# Shaping a minibinder for a Shewanella YceI-like protein

The binder covers a stretch of β-sheet, an adjoining loop and one side of a helix on a lipid/polyisoprenoid-binding YceI-like domain-containing protein from Shewanella. All structures and binding outcomes here are computed; none has been measured.

Target sequence: MSSRYKTLSTALLVSFLSLFVPSTATAHLMVAQHGTLNIVNNDVFMVLSLPLSAFEGLDTNLDGEVSMIEFNHQRAGIIQTIRQQISLMDQDGKRELQGLIMSPQLYDGHHGSEGLPQLTVMGKFTLQGIKGTLDFHLGLYGSSPEEQQMQITVTSGTKKQQVELTALSPKMSILL

Starting 64-residue binder: MSSDDEEFIKVLKKFSGKSKRAAKLLKFLSSAKSVVVVQDEDVDLEELLKRILDNGFDYLVVDE

Each variant mutates the template, meaning the best binder so far.

## The sheet's edge and the target helix

What happens with glutamine in place of Asp5 and threonine in place of Val36? The pair is predicted to boost binding, and becomes the template. Binder position 5, in the first helix, loses its salt bridge to target Arg75. In the binder's loop, Thr36 leaves target Phe71 but hydrogen-bonds to Arg75 and keeps its backbone bond to Met102. A hydroxyl plausibly suits this partly polar spot, though neither mutation is tested alone.

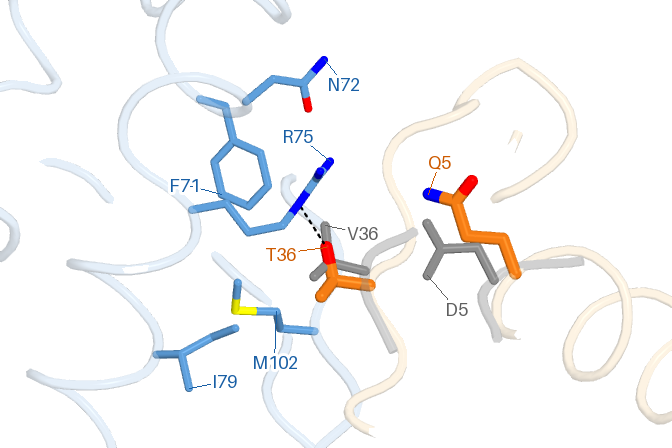
Threonine for Val36 and glutamine for Asp5 near target Phe71, Arg75 and Met102, with old side chains gray, new ones orange and target residues blue. These views use one predicted model apiece and draw its polar contacts as dashes; only those that persist from model to model count as bonds in the text.

What about tyrosine in place of Val38 and leucine in place of Glu64? Together they are predicted to diminish binding sharply, and no reliable pose emerges. Val38 sat against target Ile79 and Leu100, bonding to the latter's backbone, while terminal Glu64 only grazed the target. Tyrosine may be too bulky here.

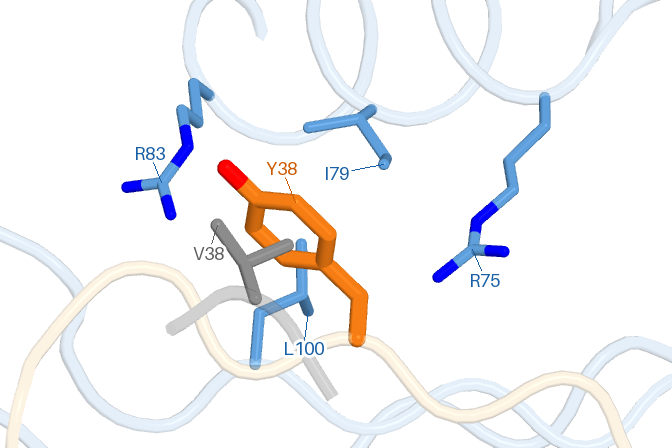
Tyrosine for Val38 near target Ile79 and Leu100.

## The rim of the interface

How does histidine in place of Tyr59 fare? Predicted binding is essentially unchanged, so the template stays. In the binder's fourth helix, tyrosine lay against target Thr36 and Thr153; the smaller ring keeps only Thr153, apparently at little cost in this pose.

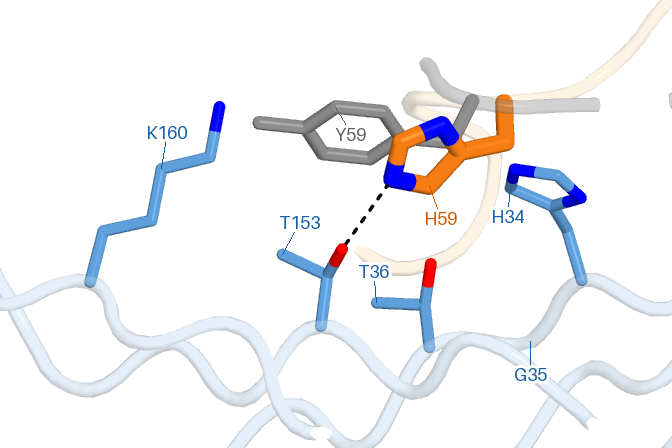
Histidine for Tyr59 near target Thr36 and Thr153.

And leucine in place of Val43? This is predicted to destabilize the complex. The binder's loop valine rested on target Gln98 and Gly99, whereas leucine merely brushes Gly99 and Lys124. The longer side chain seems to fit this surface less well.

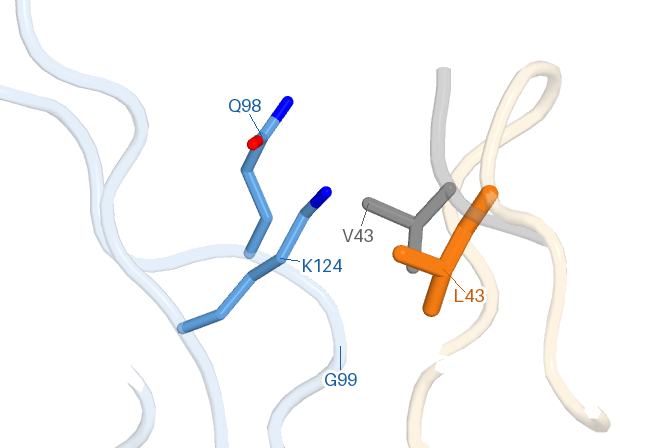
Leucine for Val43 near target Gln98, Gly99 and Lys124.

What does histidine in place of Phe28 do? It is predicted to stabilize the complex, and joins the template. This residue in the binder's second helix stays against target Leu29 but leaves Gln105, and binder Ser34 loses Met68 and Pro104. These contacts do not explain the gain.

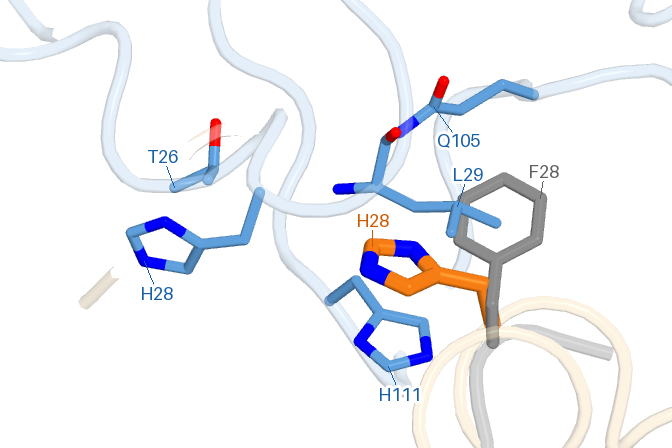
Histidine for Phe28 near target Leu29 and Gln105.

## The sheet's face and the adjoining loop

What follows from phenylalanine in place of Ile52 and asparagine in place of Tyr59? The pair is predicted to diminish binding greatly. In the binder's third helix, Phe52 adds target Phe45 and Met46 to isoleucine's partners, Val47 and Met122. Asn59 trades target Thr36 and Thr153 for Thr155. The pose shifts and binder Val43 loses its contacts, perhaps because the new ring needs room.

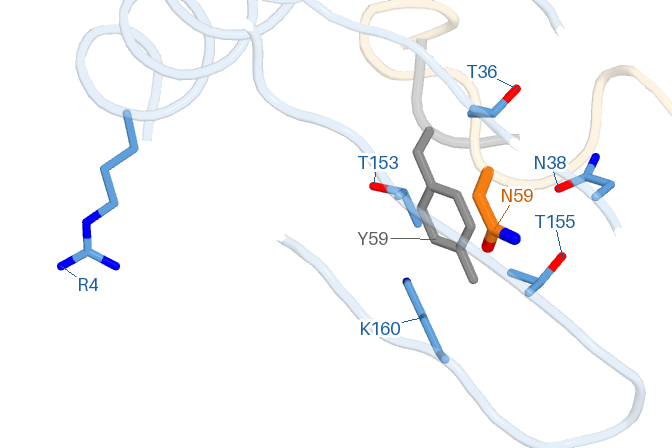
Asparagine for Tyr59 near target Thr36, Thr153 and Thr155.

How about threonine in place of Leu25 and glutamine in place of Leu60? These are predicted to destabilize the complex severely, leaving its arrangement uncertain. Binder Leu25 touched target Leu29, and Leu60 skimmed Leu29 and Met30. Polar replacements may suit this greasy loop poorly, or may unsettle the binder's own helices.

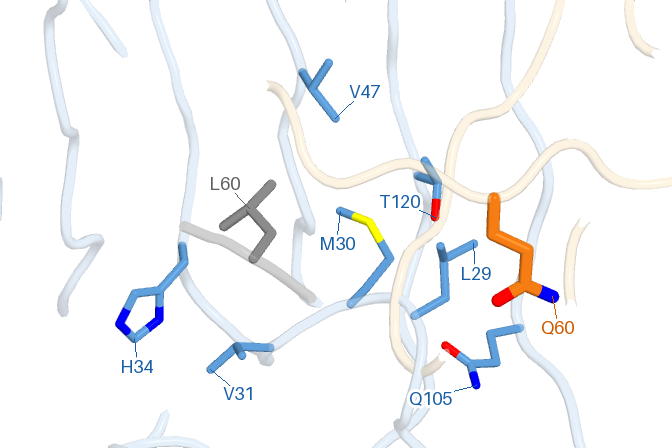
Glutamine for Leu60, with the variant laid onto the earlier pose, near target Leu29 and Met30.

What comes of serine in place of Ala32 and glycine in place of Arg51? They are predicted to boost binding substantially, and both enter the template. Binder Ala32 had no lasting contact, but serine hydrogen-bonds to target Ser103 and the backbone of Pro104. Position 51 gives up target Phe45 and bonds through its backbone to Asn38. The pose shifts, moving binder Leu25 onto target Met122 and His28 onto Met30. The added hydroxyl and the reduced bulk could both contribute.

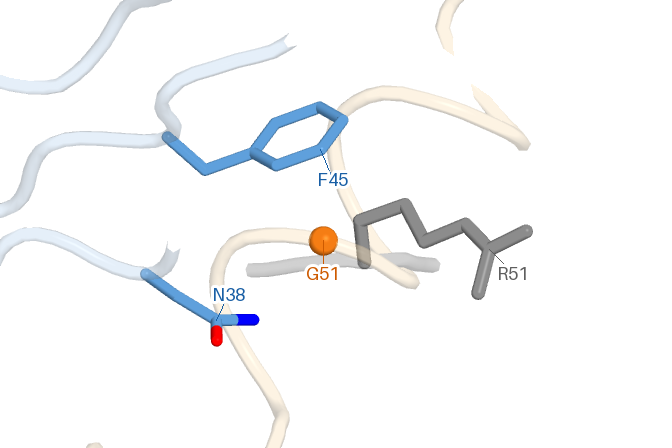
Glycine for Arg51 near target Asn38 and Phe45.

In this pose, how does histidine in place of Tyr59 fare? Now it is predicted to diminish binding. Tyrosine here touches target Thr153 and Lys160 and hydrogen-bonds to the lysine, while histidine retains only Thr153. Tyrosine's longer reach may matter more after the shift.

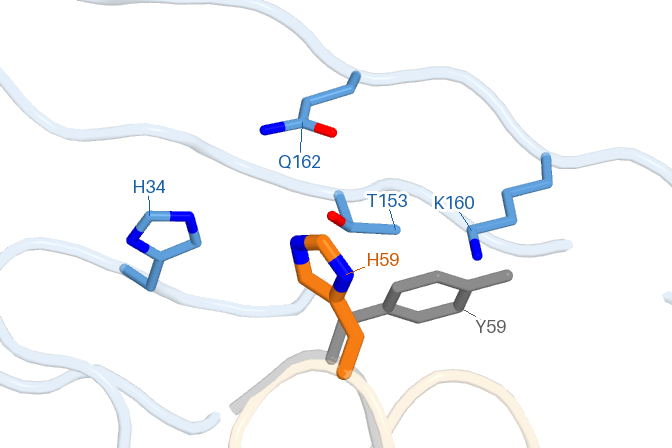
Histidine for Tyr59 near target Thr153 and Lys160.

## The flanks of the site

What about glycine in place of Ser34 and methionine in place of Asp63? The combination is predicted to destabilize the complex markedly. Binder Ser34 nestled against target Met68 and Pro104, with a backbone bond to Ser103; glycine loses that bond and makes only glancing contact. Met63 reaches target Ala25 through Ala27, where aspartate had no stable partner. Glycine's flexibility may loosen the binder's loop.

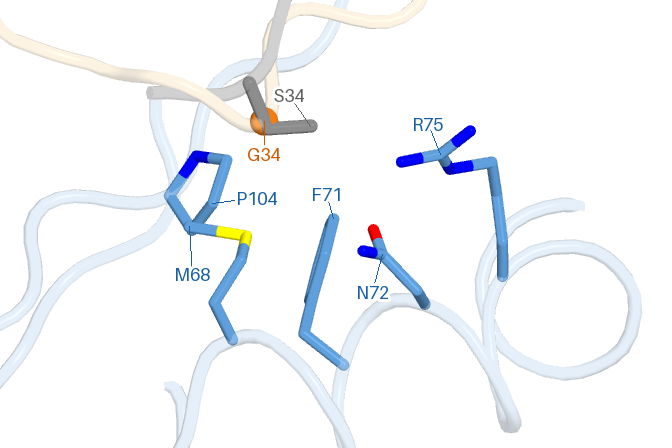
Glycine for Ser34 near target Met68 and Pro104.

What happens with leucine in place of Phe8 and arginine in place of Glu47? They are predicted to diminish binding. Binder position 8 still meets target Ile101, and position 47 still hardly reaches Phe45. Elsewhere, binder His28 loses target Met30 and a hydrogen bond to Thr120, so the effect may be indirect.

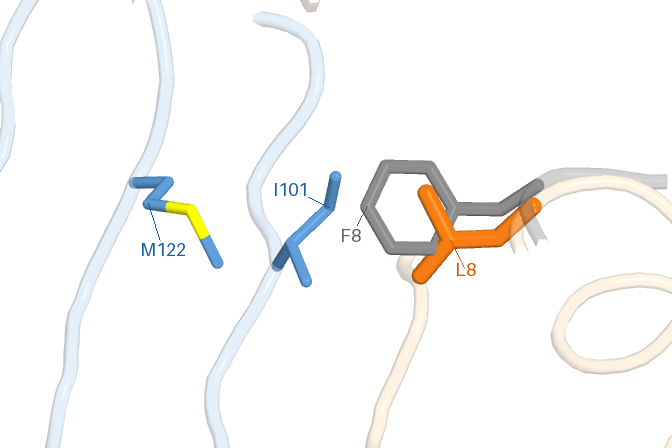
Leucine for Phe8 near target Ile101 and Met122.

How do leucine in place of Val43 and histidine in place of Tyr59 behave together? The pair is predicted to destabilize the complex. Binder Leu43 holds target Gly99 but loses Gln98. His59 this time preserves tyrosine's contacts, including the Lys160 hydrogen bond, so keeping that bond is apparently not enough.

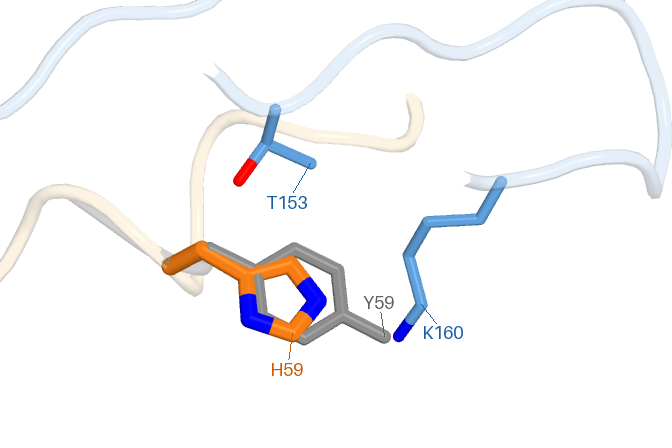
Histidine for Tyr59 near target Thr153 and Lys160.

And alanine in place of Phe57 with histidine in place of Tyr59? This variant is predicted to diminish binding steeply. Position 57 moves from target Met30 to Thr36, and His59 leaves Thr153 and Lys160 for Gly35, Thr36 and Val47. Binder Leu60 loses its backbone bond to target Val31. Histidine alone cost less, suggesting that Phe57's ring helps hold this segment in position.

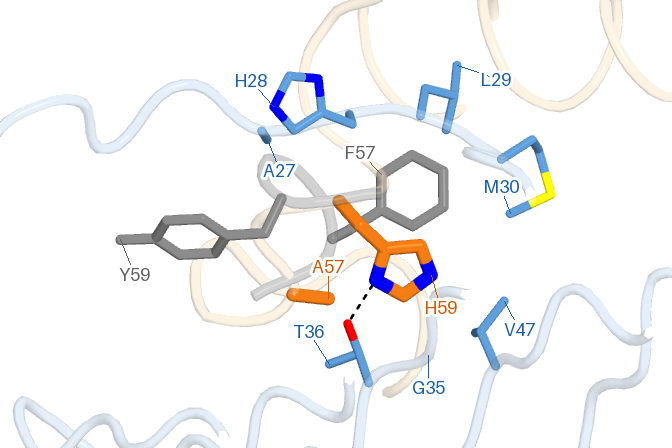
Alanine for Phe57 and histidine for Tyr59 near target Met30, Thr36 and Val47.

## Across the sheet

What does tyrosine in place of both Leu48 and Leu60 do? It is predicted to destabilize the complex greatly. Binder Leu48 lay over target Phe45, Gly123 and Lys124; tyrosine leaves Phe45, reaches Ile101 and hydrogen-bonds to the backbones of Gly99 and Gly123. Tyr60 abandons leucine's place on target His34, Gly35, Thr36 and Val47, along with the Val31 backbone bond, for target His28 and Leu29. Either ring may be too large.

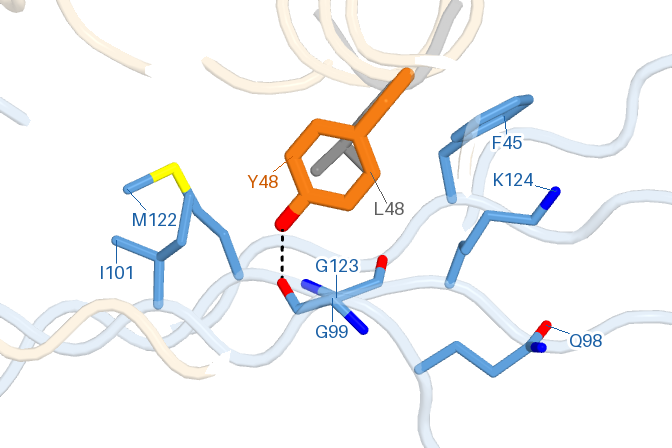
Tyrosine for Leu48 near target Phe45, Gly99 and Gly123.

What about phenylalanine in place of Leu48 alone? A large drop in binding is predicted. This ring also leaves target Phe45, spreading to Gly99, Ile101 and Met122, while the binder's second helix loses contacts with Met122 and Met30. Aromatic bulk here seems to disturb the wider fit.

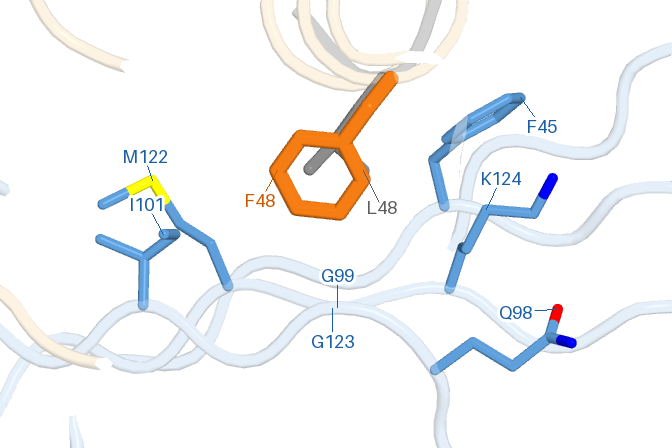
Phenylalanine for Leu48 near target Phe45, Ile101 and Met122.

How do tyrosine in place of Thr36 and histidine in place of Leu60 fare? They are predicted to diminish binding heavily. Binder Tyr36 adds target Phe71 and Pro104 and swaps the Arg75 hydrogen bond for one to Asn72. His60 loses leucine's seat on the sheet and scarcely contacts Val31. That loss may outweigh anything tyrosine adds.

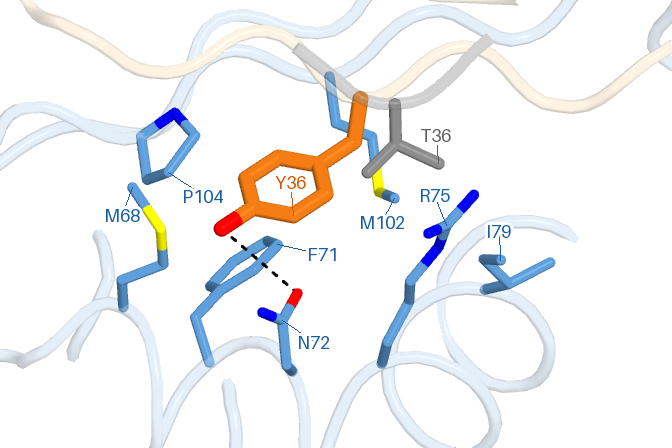
Tyrosine for Thr36 near target Phe71, Asn72 and Arg75.

What comes of alanine in place of Asn55? It is predicted to destabilize the complex considerably. The asparagine had no persistent target contact, and alanine touches target Asn38. Yet binder Ser34 and Tyr59 lose their hydrogen bonds to Ser103 and Lys160, so asparagine may support the binder's own shape.

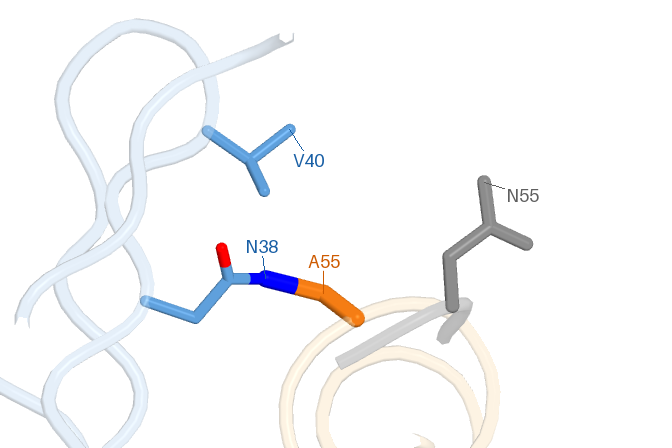
Alanine for Asn55, with the old binder laid onto the new pose, near target Asn38 and Val40.

## What the target wants

The best design carries Gln5, His28, Ser32, Thr36 and Gly51. It is predicted to bind far better than the starting binder, with a confidently modelled interface.

Final sequence: MSSDQEEFIKVLKKFSGKSKRAAKLLKHLSSSKSVTVVQDEDVDLEELLKGILDNGFDYLVVDE

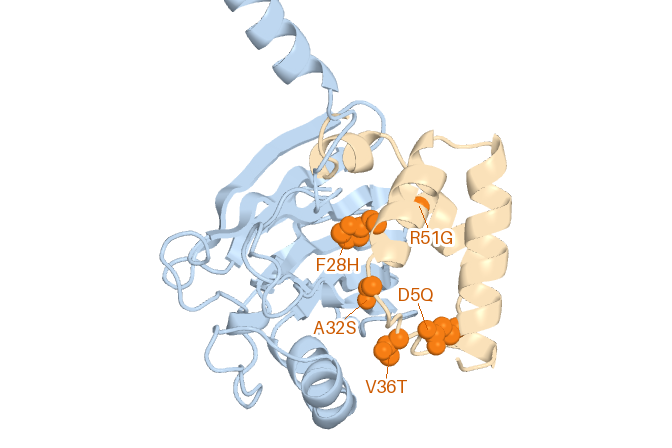
The final complex, with the target pale blue, the binder pale orange and changed side chains as orange spheres.

The predictions favor a binder loop whose backbone pairs with target Leu100 and Met102, carrying valine at 38 and small hydroxyl side chains at 32, 34 and 36 toward Ser103, Pro104 and Arg75. Over the sheet, they favor aliphatic Leu48, Ile52 and Leu60 against target Phe45, Val47 and Met122, with Gly51 close to Asn38. Around these, binder Leu25 meets target Met122, His28 bonds to Thr120, Phe57 covers Met30, Tyr59 reaches Lys160 and Val43 rests by Gly99.

They argue against an aromatic ring at 48, leucine at 43, alanine at 55 and, in the final pose, histidine at 59. Rings at 36, 38, 52 and 60, glycine at 34 and alanine at 57 also look unfavorable, though each was tested only alongside another mutation.